Researcher: The target is adenosylmethionine decarboxylase from Bacteroidota.

Target sequence: MPGLHIIANFKTTYKSRLLEYSAFKSFVLLLMEEFNLTSVGEVYHNFPNGGFTGVVCLTESHLSIHTWPEQDYLTFDVFLSNYLKDNRVTTEAIYKAIQGFFQAKVVFEQVITR

Starting minibinder: GKSKKEEYEEIKKLEKELKEVFKELKEKKGLKKKNAQAFYEKEDETVSLQTFEKGKLIIFESAEEVKEVVEKYKKKLN

Predicted starting complex, target first:
């Protein structure tokens, strides 16, 4: 059964949120509790000159992020499958929460049914 | 006034209090389990407490705002 995959490019001047992953990781934990999501694995990596990448594997699919603080820029995507329940509203809510966490302006977004 | 680091420490104490109120609301009133997270962004000199209301992110940016939200939820216990 198809689910939503939301892909986005954001701009933000909230630079500290782009520099390293700890705040984002804490926010993902809060978000997973709110939406009853379970992580099965995570990789986060801080780059030496600022910026980070991350992937969170969820029982229902994944989310990923990559930041470029020198460009005030990040890419983000979230996909939740609809295998066990309808996750479309949750996927949209996660996307909006991430946008709010970064205080971001949307440069590009695409909502894909998969 | 107080520094952002000092305000963050006050928010951390209020965060703990709010989490206890959320636990009591779940246990005594059967409300959905809620959580909150305090943030201090040293580079930007910003503080916040962040929580969700019905799937929407809510951000409080001062200890005074956090005090008000703690009192709001405490009233629901009565």
């Amino acid at each position: 059964m198809p689910g939503l995959h939301i892909i986005a490019n954001f701009k933000t001047t909230y630079k500290s949120r782009l520099l390293e992953y700890s705040a984002f990781k804490s926010f993902v934990l809060l978000l997973m509790e709110e939406f009853n999501l379970t992580s099965v694995g995570e990789v986060y990596h801080n780059f030496p000159n600022g910026g980070f990448t991350g992937v969170v594997c969820l029982t229902e699919s994944h989310l990923s992020i990559h930041t470029w603080p020198e460009q005030d820029y990040l890419t983000f995507d979230v996909f939740l499958s609809n295998y066990l329940k309808d996750n479309r509203v949750t996927t949209e809510a996660i996307y909006k929460a991430i946008q709010g966490f970064f205080q971001a302006k949307v440069v590009f977004e695409q909502v894909i049914t998969r | 006034g107080k520094s952002k680091k000092e305000e963050y420490e006050e928010i951390k104490k209020l965060e703990k209090e709010l989490k206890e109120v959320f636990k009591e609301l779940k246990e005594k009133k059967g409300l959905k389990k809620k959580n909150a997270q305090a943030f201090y962004e040293k580079e930007d000199e910003t503080v916040s407490l962040q929580t969700f209301e019905k799937g929407k992110l809510i951000i409080f940016e001062s200890a005074e705002e956090v005090k008000e939200v703690v009192e709001k939820y405490k009233k629901k216990l009565n």

Modeller: All structures and binding outcomes here are computed predictions, not measurements.

Researcher: Is the binder mutation E41D harmful or helpful?

Modeller: Helpful, by prediction, so it becomes the current lead. On the binder's first strand, the shorter aspartate keeps the salt bridge to target R17 and hydrogen-bonds to Y14 instead of S16. Binder E43, D44 and Q37 gain hydrogen bonds to target S16, K15 and S26, respectively, so the shorter acid may let its surroundings settle closer.

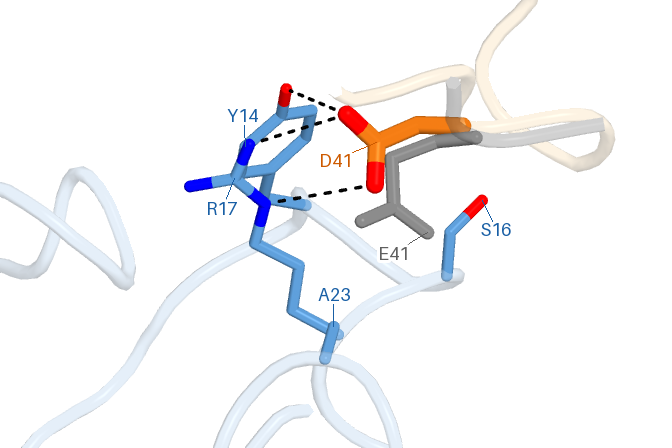
E41D beside target Y14, S16 and R17, with the old side chain gray, the new one orange and target residues blue. Each close-up shows one of several predicted models, with close polar atoms joined by dashes; a bond that most other predictions lack is treated as absent in the text.

Researcher: Tell me if Q37Y compromises binding.

Modeller: Yes, predicted binding is badly compromised. Tyrosine on the first strand still touches target S26 and L30 but loses glutamine's hydrogen bond to the S26 backbone. Binder K32 also loses its salt bridge to target E34, and binder N35 its contact with target L30, suggesting that the ring crowds this region.

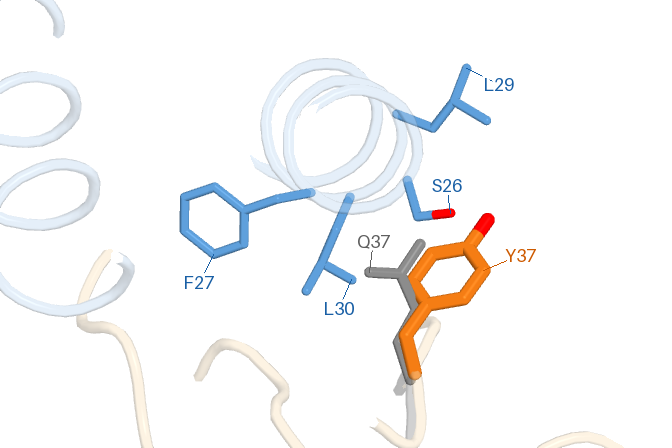
Q37Y beside target S26, F27, L29 and L30.

Researcher: Would K42E be considered an affinity-maturing change?

Modeller: No, predicted affinity stays flat. With either charge, this loop residue only grazes target S16. Binder Q37 loses its hydrogen bond to target S26, apparently at little cost.

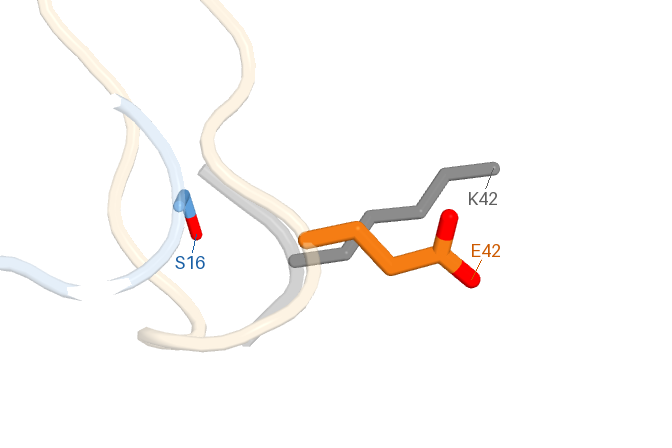
K42E beside target S16.

Researcher: If F52H were adopted, would it be worth keeping?

Modeller: No, predicted binding declines sharply. On the second strand, phenylalanine nestles among the target's helical residues F27, L30, L31, E34, F35 and A97. The histidine variant cannot be placed reliably; its smaller, polar ring probably suits this greasy patch poorly.

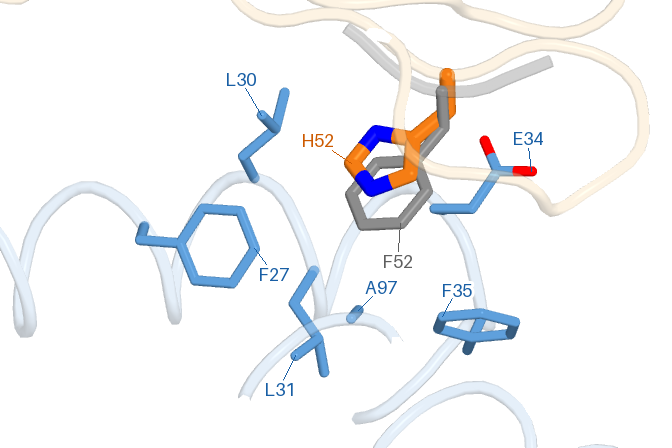
F52H laid onto the earlier design's pose, beside target F27, L30, L31 and F35.

Researcher: Is F52L harmful or helpful?

Modeller: Very harmful, the predictions suggest, and no dependable bound arrangement emerges. Leucine is hydrophobic too, so the patch seems to need phenylalanine's size or flat shape as well.

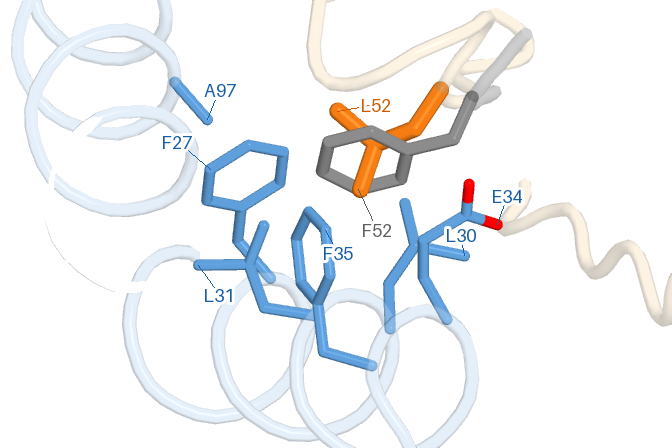
F52L beside target F27, L30, L31 and F35.

Researcher: Does N35R compromise binding?

Modeller: Yes, modelled binding weakens. In this binder loop, arginine still rests against target L30 and E33 but loses asparagine's hydrogen bond to E33, and forms no salt bridge despite the opposite charges. The bond from binder Q37 to target S26 also goes.

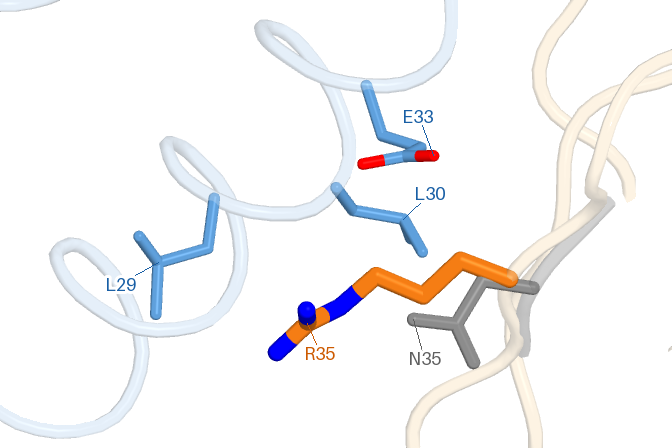
N35R beside target L29, L30 and E33.

Researcher: Would Q50L count as affinity-maturing?

Modeller: Yes, it raises predicted affinity, making E41D/Q50L the current lead. Glutamine on the second strand only skims target R17, F27, L30 and F101, whereas leucine sits against F27 and F101. A nonpolar side chain plausibly covers those rings better. Binder F39 also gains contact with target S26, while binder Q37 loses its hydrogen bond there.

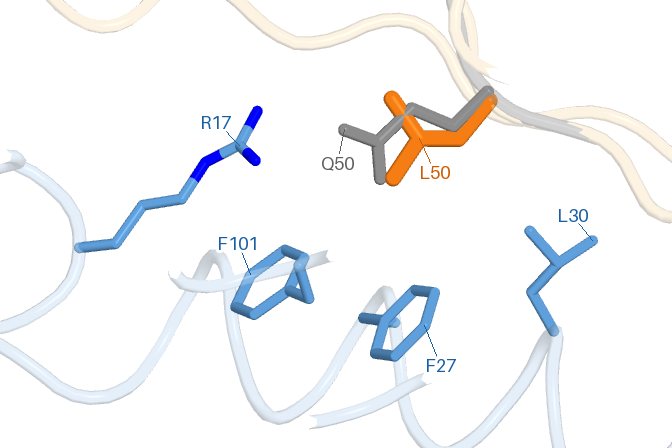
Q50L beside target R17, F27, L30 and F101.

Researcher: Would G55R be worth keeping for binding purposes?

Modeller: Not especially; computed binding barely changes. This loop position keeps its backbone hydrogen bond to target E34, and arginine adds contact with target F35 and a hydrogen bond to T90. The cost of pinning down a flexible side chain may cancel those gains.

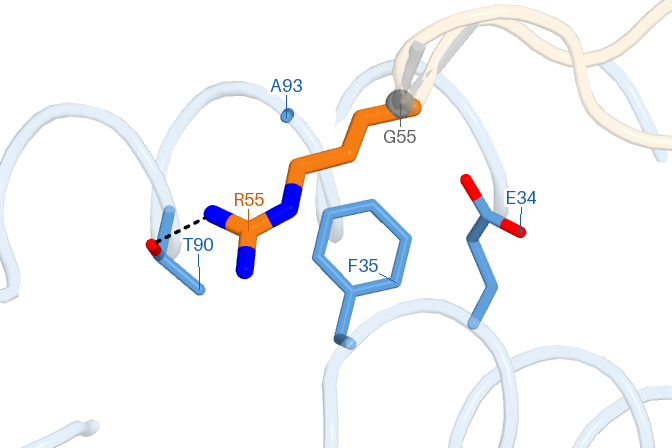
G55R beside target E34, F35 and T90.

Researcher: Is D44Q harmful or helpful?

Modeller: Harmful, by prediction. The loop aspartate hydrogen-bonds to the backbone of target K15 and S16 and to the S16 side chain. Glutamine touches target Y14 and S16 but makes none of those bonds. Binder D41 also loses its packing against both, and its hydrogen bond moves from Y14 to S16. A short acid seems the better partner for those backbone NH groups.

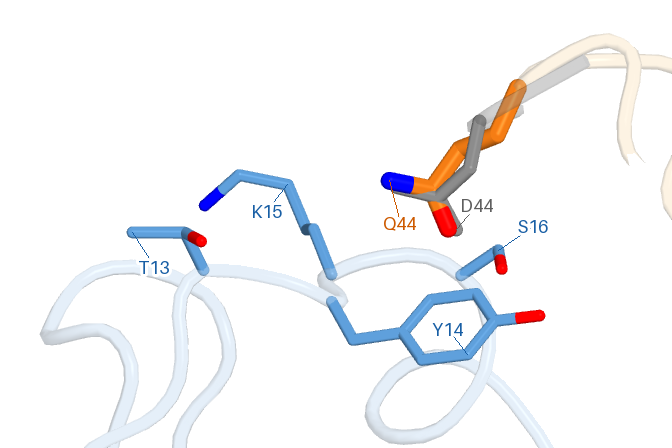
D44Q beside target Y14, K15 and S16.

Researcher: Tell me if E43Y compromises binding.

Modeller: No, predicted binding is intact, though no better. Like glutamate, tyrosine in this loop lies against target K15, S16 and L19. The hydrogen bond to S16 comes from the binder's backbone and survives the swap.

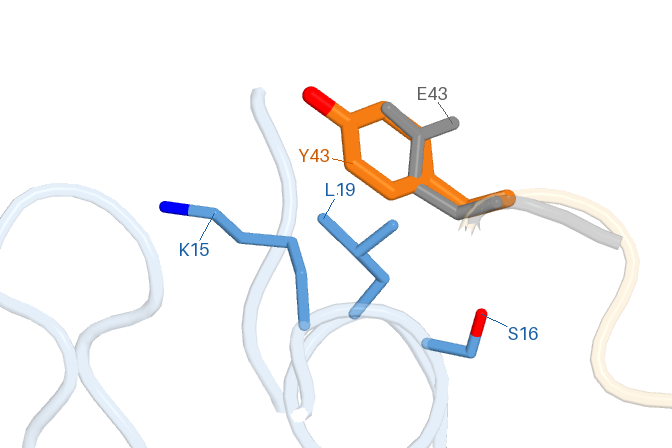
E43Y beside target K15, S16 and L19.

Researcher: Would T46S mature affinity?

Modeller: No, modelled affinity stays flat. Serine keeps the hydrogen bond from the second strand to target Y14, so threonine's extra methyl group appears dispensable.

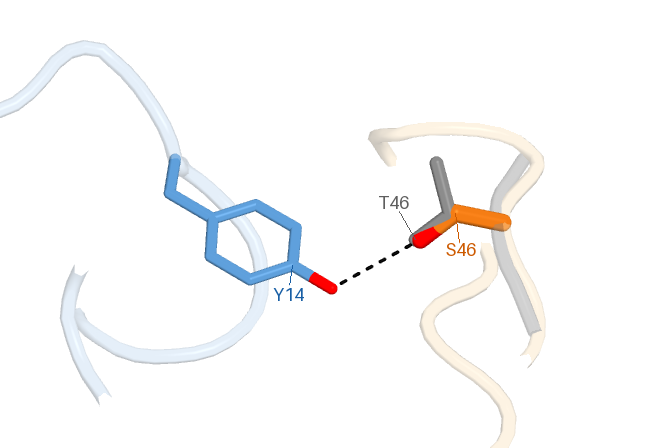
T46S beside target Y14.

Researcher: If E43L were adopted, would it be worth keeping?

Modeller: No, predicted binding falls steeply, leaving no trustworthy complex. Glutamate's contacts with target K15, S16 and L19 don't explain why tyrosine is tolerated and leucine is not. Perhaps the loop needs a polar tip here.

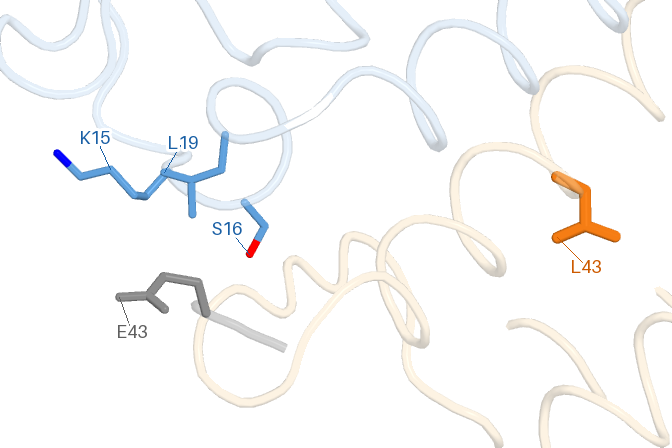
E43L laid onto the earlier design's pose, beside target K15, S16 and L19.

Researcher: Does N35Y harm or help?

Modeller: It harms predicted binding. Tyrosine still hydrogen-bonds to target E33 but loses contact with L30, and the salt bridge from binder K32 to target E34 breaks. Together with the arginine trial, this suggests that compact asparagine fits better than a large residue.

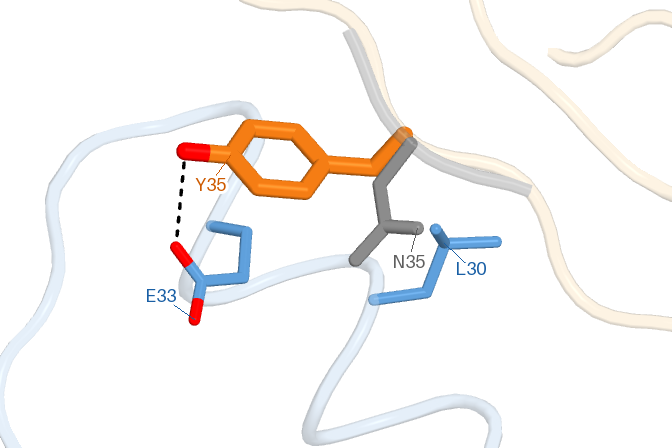
N35Y beside target L30 and E33.

Researcher: Tell me if G55K compromises binding.

Modeller: No, computed binding is about the same. Lysine keeps the backbone bond to target E34 and adds packing against E34 and F35. Meanwhile, binder K32 loses its salt bridge and binder E43 its contact with target K15, so gains and losses may balance.

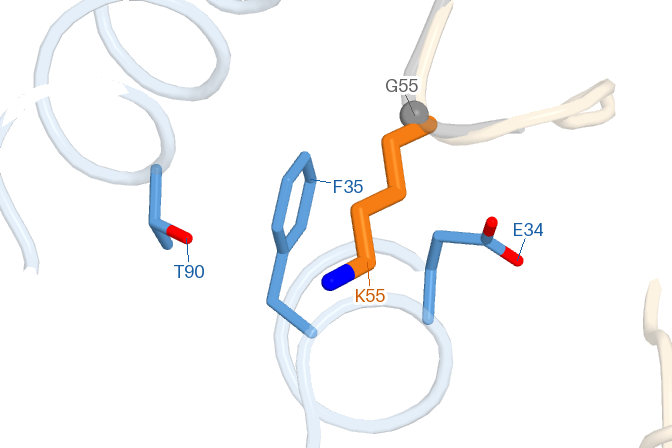
G55K beside target E34, F35 and T90.

Researcher: Would F52S be considered affinity-maturing?

Modeller: No, it severely erodes predicted affinity. Serine trades the ring's broad packing for a hydrogen bond to target E34, and the binder shifts. Binder Q37, F39 and K54 make new contacts with target S26, S22 and E34, respectively. However, binder K32 loses its salt bridge, N35 its bond to target E33, and F39 its contact with target F27. The ring appears to anchor the whole arrangement.

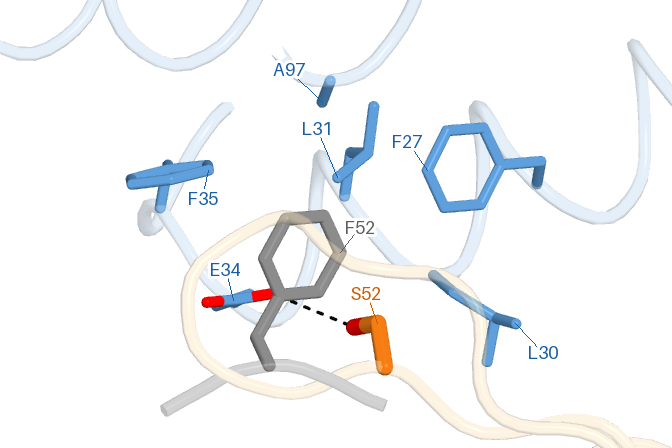
F52S beside target F27, L30, E34 and F35.

Researcher: With Q50L now in the current lead, would F52H be worth keeping?

Modeller: No, predicted binding again drops sharply, with no reliable placement. Binder L50 apparently cannot make up for losing phenylalanine from the patch around target F27.

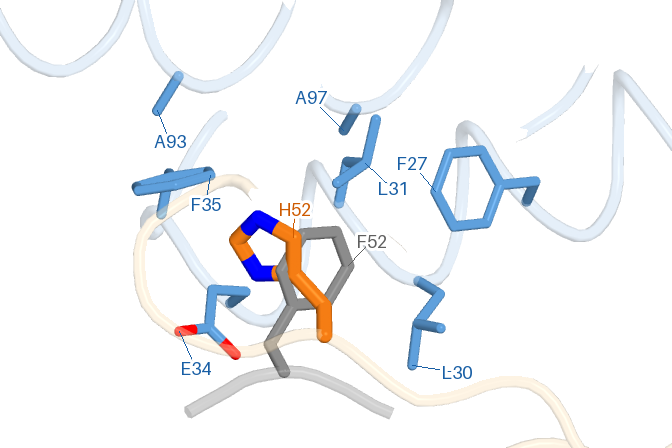
F52H beside target F27, L30, F35 and A97.

Researcher: Is D41L harmful or helpful?

Modeller: Very harmful, by prediction, and the variant has no convincing bound position. Leucine resembles aspartate in shape but cannot supply its salt bridge to target R17 or its hydrogen bond to Y14, which probably accounts for the loss.

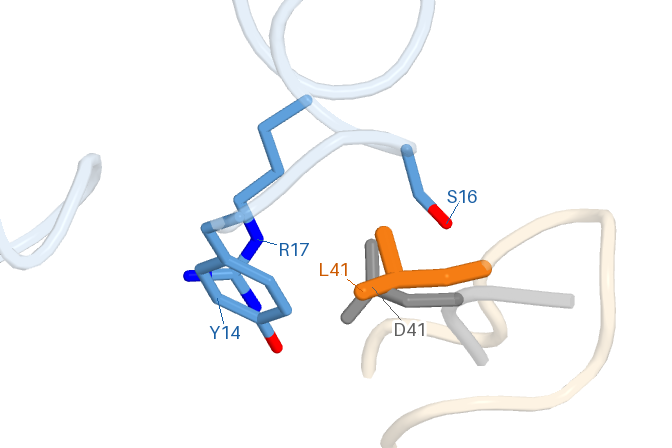
D41L laid onto the earlier design's pose, beside target Y14, S16 and R17.

Researcher: Which design is best overall?

Modeller: E41D/Q50L, which is predicted to bind far better than the starting design and has a confidently modelled interface.

Its sequence: GKSKKEEYEEIKKLEKELKEVFKELKEKKGLKKKNAQAFYDKEDETVSLLTFEKGKLIIFESAEEVKEVVEKYKKKLN

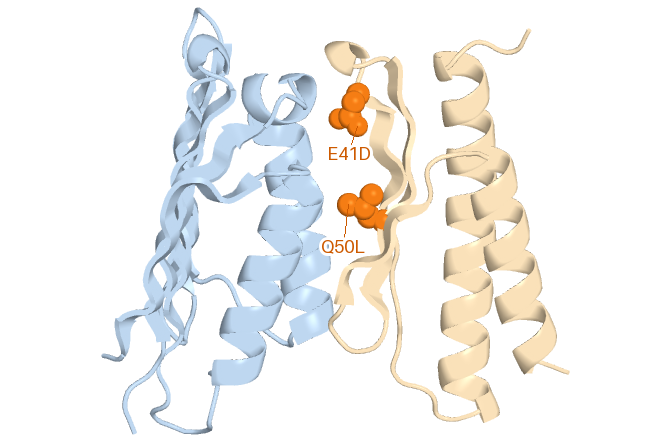
The final complex, with the target pale blue, the binder pale orange and the E41D/Q50L side chains as orange spheres.

Researcher: What does this target want from a binder?

Modeller: The predictions favor hydrophobic cover over the target's helices around F27, L30, F35 and F101. That means phenylalanine at binder position 52 and leucine at 50, alongside binder F39 and L57, which no trial varies.

At target Y14 through R17, they favor short acids at binder positions 41 and 44, with either threonine or serine at 46. Beside target E33, they favor compact, polar asparagine at binder position 35.

They argue against smaller or polar replacements for binder F52, removing the acid at 41 or 44, bulky residues at 35 or 37, and leucine at 43, although tyrosine is tolerated there. Reversing the charge at binder position 42 or adding a long basic side chain at 55 brings no predicted gain.